Student: The target is ketosteroid isomerase from Pseudomonadota: MTSDEQLIRRLYDGFNQRDMEGVLVALADDVAWANGMEGTHIHGRDAVREYWTYQWSVIDPSVEPLSFAQSDDGSTIVEVHQIVRDLQGQVLLDEVIHHAFVVQGGRVQRFDIVGPSELKNVSY

The starting nanobody is: EVQLVESGGGLVQAGGFLRLSCELRGSTASLYMMAWFRQAPGKEREFVAGMRSSTAYAEFVKGRFTISRDNAKSTVYLQMSSLKPEDTAIYFCARGPLGARITDPSSYRYWGRGTQVTVSS

Here is the predicted structure of the unmutated complex.
Amino acid sequence: MTSDEQLIRRLYDGFNQRDMEGVLVALADDVAWANGMEGTHIHGRDAVREYWTYQWSVIDPSVEPLSFAQSDDGSTIVEVHQIVRDLQGQVLLDEVIHHAFVVQGGRVQRFDIVGPSELKNVSY
Amino acid sequence: EVQLVESGGGLVQAGGFLRLSCELRGSTASLYMMAWFRQAPGKEREFVAGMRSSTAYAEFVKGRFTISRDNAKSTVYLQMSSLKPEDTAIYFCARGPLGARITDPSSYRYWGRGTQVTVSS
């Protein structure tokens, strides 16, 4: 298990535990983070804090990494099982999706959500 | 930029069928819901069908329309059957954040330009 993989696993664990400050320190100060609810990118730790604060007030997401692969551009591609409940516990979403991470200097510099068509160049 | 592009509308006789398509372009989200709305002349935009983990349908179209998606093509469909003249409207595809109210047009941030469906008697 690579150091990047270990970092990403800790990030998912912290996210699932709602450890806001623990997850934010894994991110670069100027991180570019995909807003999965809007389909846009947000920038910087403060923006990610605001985004997760809002997200956790309206839904209850859970993410489980299933596999790790390397993309041609050096990104780490993670196959994830995502279950999202409303705040009453009803399942709103239950899917397998892909995430892409760029890790630099032991911190996440960029996070993307990868569509099926974008997976053509990924080695698993 | 996120774009939603509808197609598949047209003129059809009562009792007929159409399949509407909505292609998502621009970016990928993972925590979203999709819906079809319609607007007849002089009326407000109304919910037709929506999709997240499960599907939801307006009472007036339940049993006649089916919403589905093909993630490989980034496309959402509305299969319409047993069409009636009162189904005549512009049909809009919409995307909004997961957790908002699926039937409320104000929940949806991105909208297509719409596709006309005309059902003759």

How does it sit?

Tutor: All structures and binding effects here are computed, with no assay behind them. Numbering is sequential along each chain and follows no antibody scheme.

In the binder's CDR1 loop, Ser30 and Leu31 form backbone-to-backbone hydrogen bonds with target Gly36, Ser27 bonds to the backbone of target Gly39, and Thr28 rests on target Ile113. CDR2 lies against the target strand carrying Leu92. In CDR3, Pro97 and Leu98 cover hydrophobic side chains, while Arg95, Arg109 and Tyr110 engage target Glu38.

Student: What does p.Ala29Val/p.Tyr110Ser do to the binder?

Tutor: Predicted affinity decreases sharply. Ala29 grazes target Gly36, Glu38, Gly39 and Ile113, and Tyr110 hydrogen-bonds to the Glu38 backbone. The variant has no reliable pose. Valine may crowd the target loop, or serine may be too short to keep that bond.

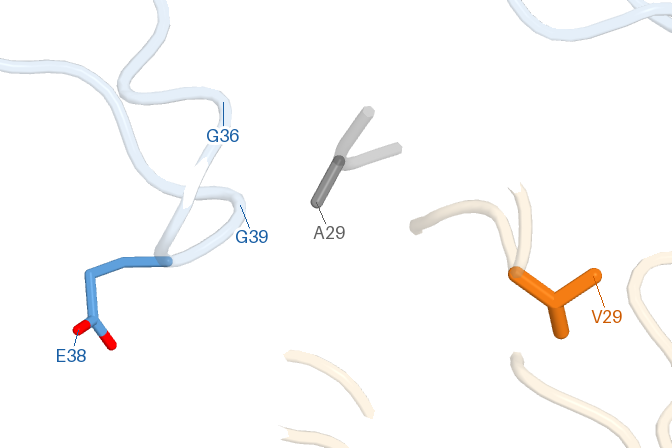
The p.Ala29Val edit overlaid on the earlier pose, with the old side chain gray, the new one orange, and target Gly36, Glu38 and Gly39 blue. Each close-up shows one of several predicted models, with close polar atoms joined by dashes; the text counts only contacts that most of the models share.

Student: And p.Tyr32Trp/p.Tyr110Arg?

Tutor: That pair is predicted to be harmful. Tyr32 in CDR1 only brushes target Gly36, and the variant's placement is uncertain. Tryptophan's bulk or loss of the Tyr110 hydrogen bond could be responsible.

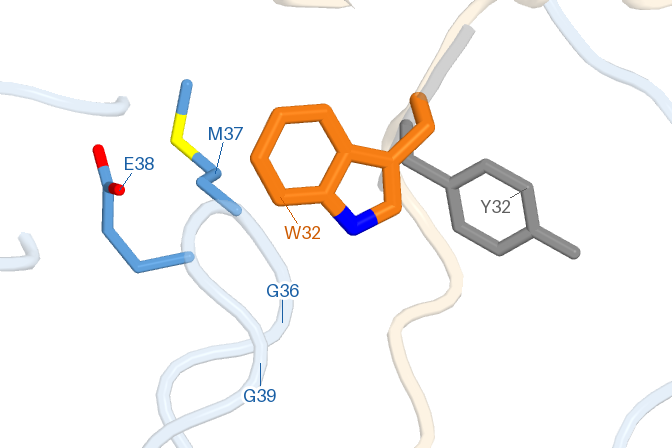
The p.Tyr32Trp edit beside target Gly36, Met37, Glu38 and Gly39.

Student: How about p.Ala29Gly/p.Ser30Ala?

Tutor: Predicted affinity increases, and this becomes the working design. Ala30 keeps the backbone bond to target Gly36 and packs against Ile97 as well as Ile113. A methyl group plausibly suits those isoleucines better than a hydroxyl. Gly29 makes only light contact but may let the loop settle, so neither edit earns sole credit. The gain comes despite binder Arg95 losing its bond to target Glu38.

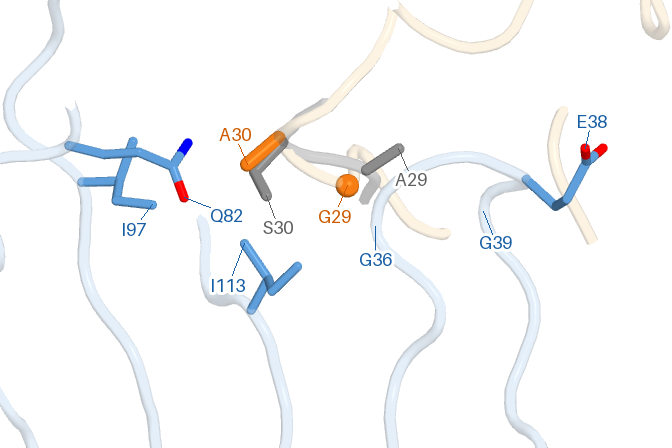
The p.Ala29Gly/p.Ser30Ala edits with target Gly36, Ile97 and Ile113.

Student: What happens with p.Gly29Tyr/p.Leu31Ile?

Tutor: It is predicted to be very harmful. No dependable pose emerges. Tyrosine may not fit where glycine skims target Gly36 and Ile113. Isoleucine, which branches next to the backbone, could also disturb the way Leu31 fits against target Gly36 and Met37.

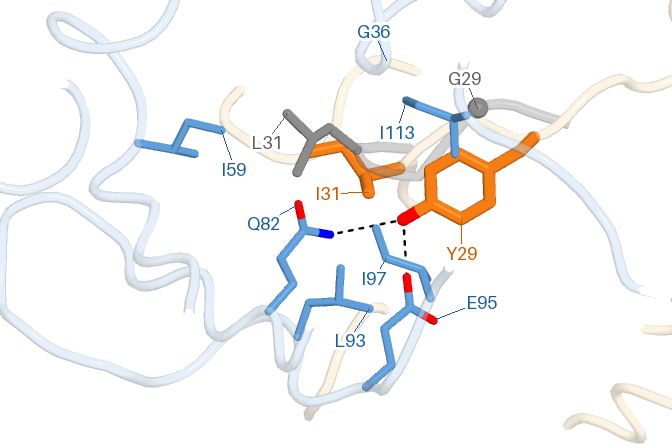
The p.Gly29Tyr/p.Leu31Ile edits among target Gly36, Leu93, Ile97 and Ile113.

Student: In CDR2, what about p.Arg52Asn/p.Ser53Ala?

Tutor: Predicted affinity increases greatly, and both edits are carried forward. Asn52 rests on target Leu92 as arginine did. Ala53 retains serine's backbone bond to Leu92, while its packing shifts from target Leu92 and Leu93 to Val91 and Leu92. Shedding a long charged side chain and a hydroxyl may suit this hydrophobic strand, though the two contributions cannot be separated.

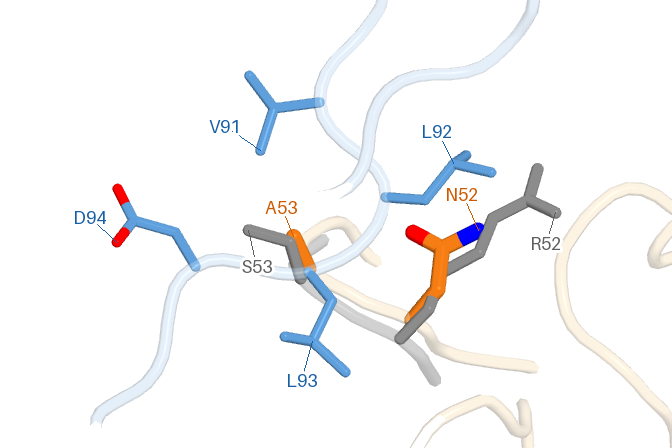
The p.Arg52Asn/p.Ser53Ala edits along target Val91, Leu92 and Leu93.

Student: How does p.Ala30Asn/p.Ala53Phe compare?

Tutor: It brings a large decrease in predicted affinity. Asn30 hydrogen-bonds to target Gln82 and Glu95 but gives up the Gly36 backbone bond and the Ile113 packing. Phe53 still touches target Leu92, yet loses its backbone bond there and its Val91 contact. Binder Thr28 gains packing on target Gly39, but the new contacts apparently cannot replace the backbone pairing.

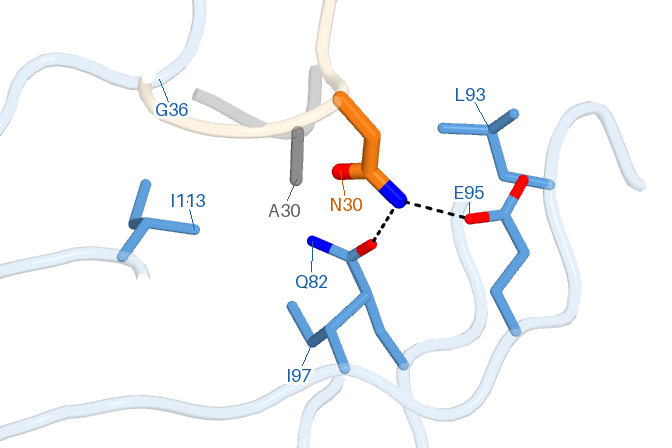
The p.Ala30Asn edit with target Gly36, Gln82, Glu95 and Ile113.

Student: What about p.Gly99Tyr/p.Tyr110His in CDR3?

Tutor: This variant is predicted to be strongly harmful. Gly99 hardly reaches the target, whereas Tyr99 lies against target Met37, Val58 and Ile59 and hydrogen-bonds to Tyr54. His110, however, loses tyrosine's bond to target Glu38 and holds no lasting contact. That loss may outweigh the added packing, or the loop may need glycine's flexibility.

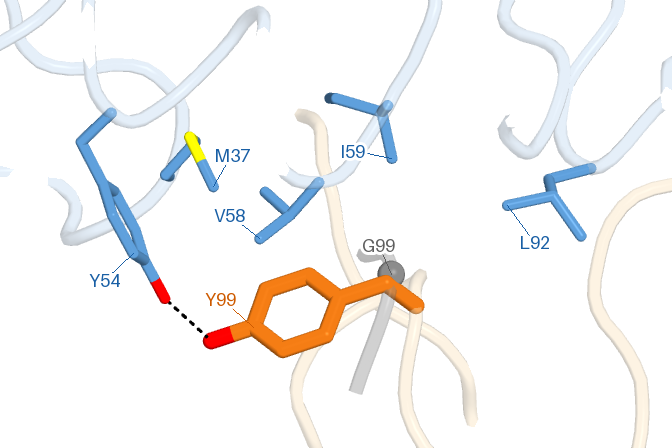
The p.Gly99Tyr edit with target Met37, Tyr54, Val58 and Ile59.

Student: And p.Asn52Gly alone?

Tutor: Predicted affinity decreases steeply. Asn52 leans on target Leu92, and with glycine the binder cannot be placed reliably. Both arginine and asparagine supply that contact, so removing the side chain may cost packing or make CDR2 too flexible.

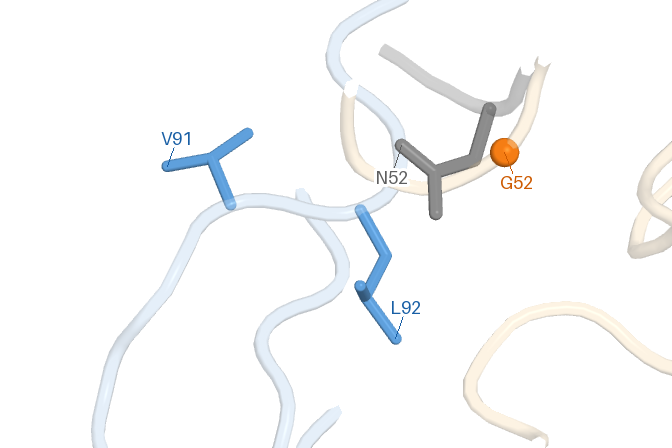
The p.Asn52Gly edit overlaid on the earlier pose, beside target Val91 and Leu92.

Student: What does p.Thr28Asn/p.Gly29Met do?

Tutor: Together they are predicted to be very harmful. In the working design, Thr28 just grazes target Gly39, and Gly29 lightly touches target Gly36, Gly39 and Ile113. Without a trustworthy pose, contacts cannot settle the cause, but methionine fits the pattern of larger residues at binder position 29 accompanying losses.

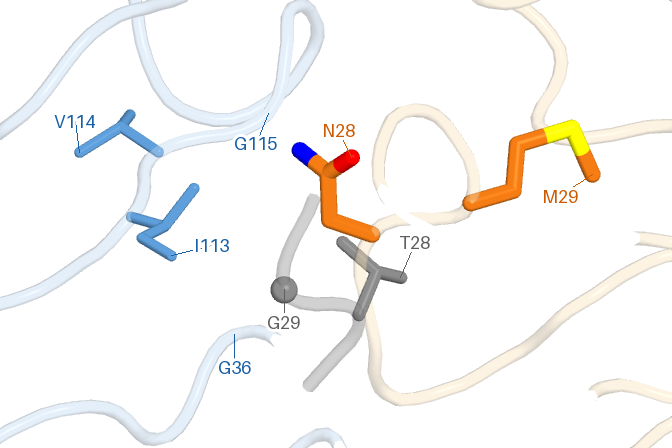
The p.Thr28Asn/p.Gly29Met edits overlaid on the earlier pose, near target Gly36, Ile113 and Gly115.

Student: How does p.Ala53Val fare?

Tutor: There is a large decrease in predicted affinity, and the pose becomes uncertain. Ala53 sits against target Val91 and Leu92, with its backbone bonded to the latter. Valine's branching may push the backbones apart, which suggests that small size matters here more than added hydrophobicity.

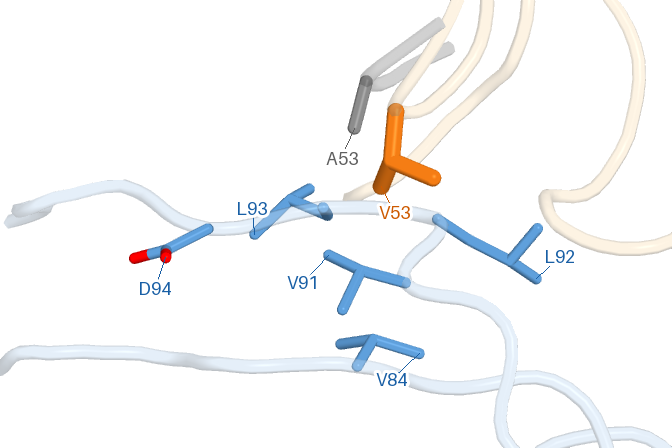
The p.Ala53Val edit overlaid on the earlier pose, by target Val91, Leu92 and Leu93.

Student: And p.Tyr32Lys?

Tutor: The edit is predicted to be highly harmful, leaving no convincing pose. Tyr32 only brushes target Gly36 and Met37, so its contacts do not explain the size of the loss. Its ring might support the binder's own loops in a way lysine cannot.

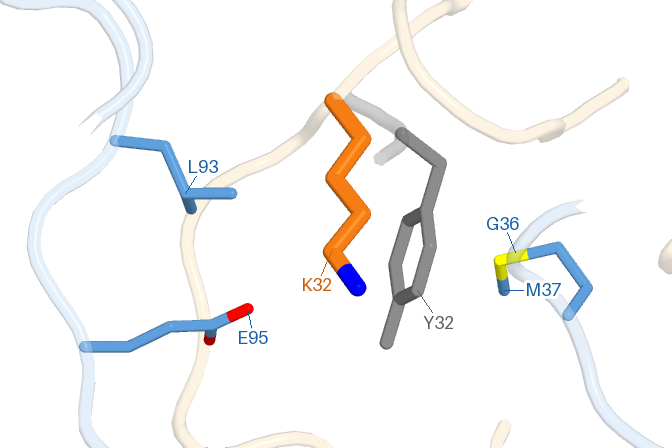
The p.Tyr32Lys edit with target Gly36, Met37, Leu93 and Glu95.

Student: What comes of p.Ala30Ser/p.Leu31Tyr?

Tutor: It is predicted to be harmless but no real help, so the working design stays. Both positions keep their backbone bonds to target Gly36. Ser30 retains the packing on target Ile113 and adds a hydrogen bond to Gln82. Tyr31 reaches beyond target Met37 to Gln55, Ile59, Pro61, Gln82, Val84 and Leu93. There seems to be room for a ring, but burying polar groups may offset the extra contact, or the edits may cancel.

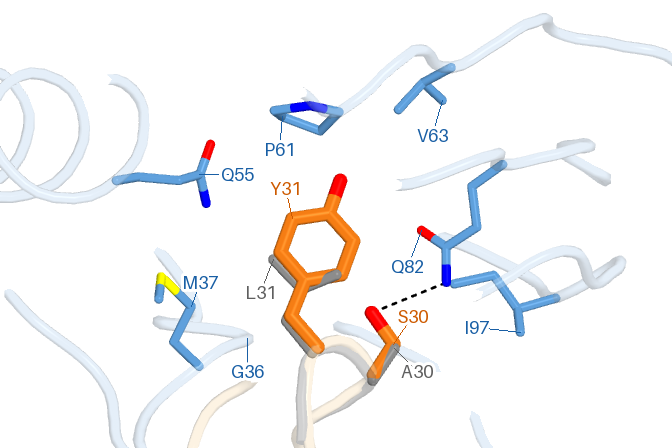
The p.Ala30Ser/p.Leu31Tyr edits among target Gly36, Met37, Gln55, Pro61 and Gln82.

Student: What about p.Thr28Ile?

Tutor: It is predicted to be helpful and joins the working design. Where threonine merely grazes target Gly39, isoleucine packs against target Gly115. A larger nonpolar side chain can plausibly cover the backbone that this glycine leaves exposed.

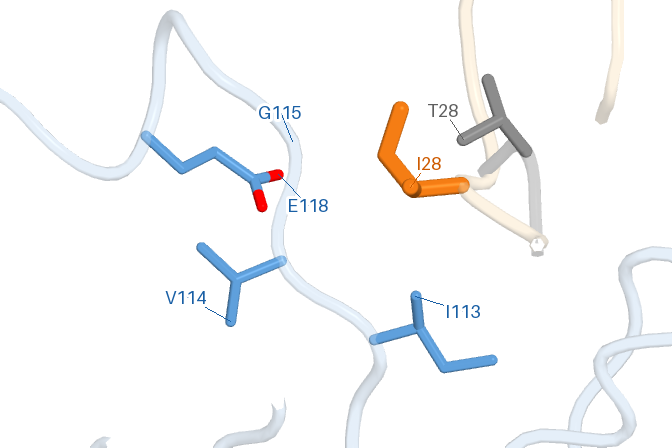
The p.Thr28Ile edit near target Ile113, Val114, Gly115 and Glu118.

Student: And p.Pro97Tyr/p.Leu98Ile?

Tutor: Predicted affinity decreases greatly. Pro97 rests on target Met37, and Leu98 on target Val84, Leu92 and Leu93, whereas the variant finds no reliable placement. Losing proline's rigidity or changing leucine's shape could each spoil the fit of CDR3.

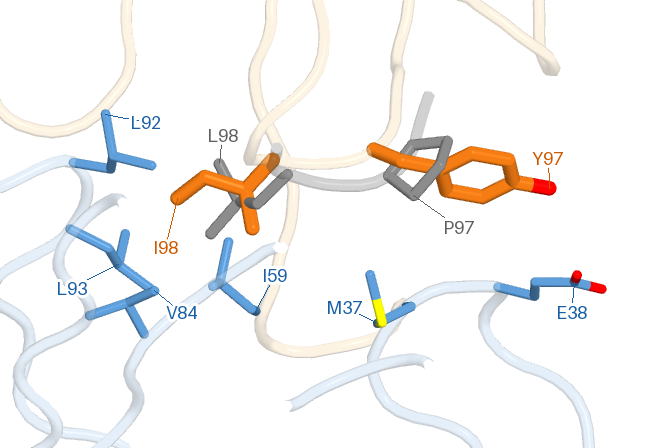
The p.Pro97Tyr/p.Leu98Ile edits with target Met37, Val84, Leu92 and Leu93.

Student: What does p.Leu98Phe do?

Tutor: On its own it is predicted to be very harmful. Leucine's fit against target Val84, Leu92 and Leu93 gives way to an uncertain pose. Phenylalanine is also hydrophobic, so its broad, rigid ring is the likely problem.

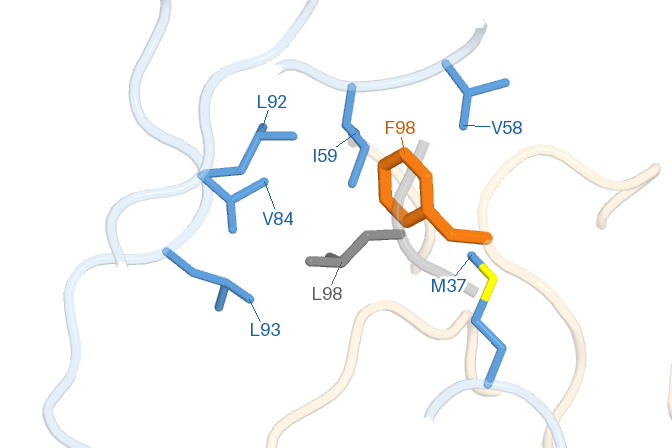
The p.Leu98Phe edit with target Val84, Leu92 and Leu93.

Student: Which design comes out best overall?

Tutor: The one carrying p.Thr28Ile/p.Ala29Gly/p.Ser30Ala/p.Arg52Asn/p.Ser53Ala. Its predicted affinity is far above that of the starting design, and its interface is modelled with confidence. Its sequence is: EVQLVESGGGLVQAGGFLRLSCELRGSIGALYMMAWFRQAPGKEREFVAGMNASTAYAEFVKGRFTISRDNAKSTVYLQMSSLKPEDTAIYFCARGPLGARITDPSSYRYWGRGTQVTVSS

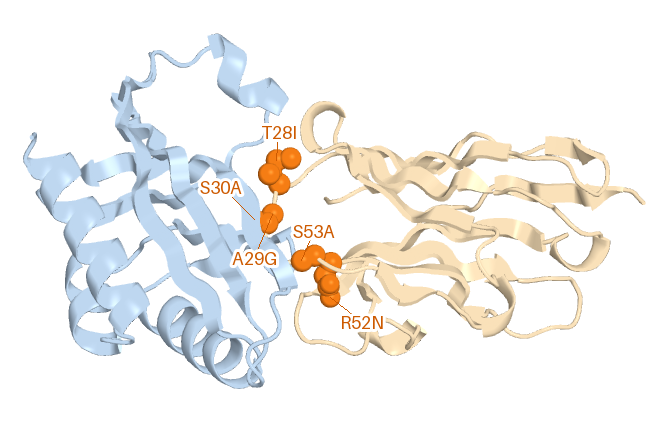
The final complex, with the target pale blue, the binder pale orange, and side chains that differ from the start as orange spheres.

Student: So what does this target want from a binder?

Tutor: The predictions favor close backbone pairing at two places: binder positions 30 and 31 with target Gly36, and binder position 53 with target Leu92. Small residues seem to suit that approach, namely Gly29, Ala30 and Ala53, although each arrives with a partner edit.

Around those bonds, they favor well-fitted packing: binder Ile28 on target Gly115, Leu31 and Pro97 on target Met37, Asn52 on target Leu92, and Leu98 on target Val84, Leu92 and Leu93. The polar contacts retained are binder Arg109's salt bridge with target Glu38, Tyr110's bond to that residue's backbone, and Ser27's bond to target Gly39.

Single edits argue against glycine at binder position 52, valine at 53, lysine at 32 and phenylalanine at 98. Paired edits suggest, less firmly, avoiding bulk at 29 and keeping Tyr110. Overall, the predictions favor preserving the backbone bonds and the snug nonpolar fit over simply adding contacts.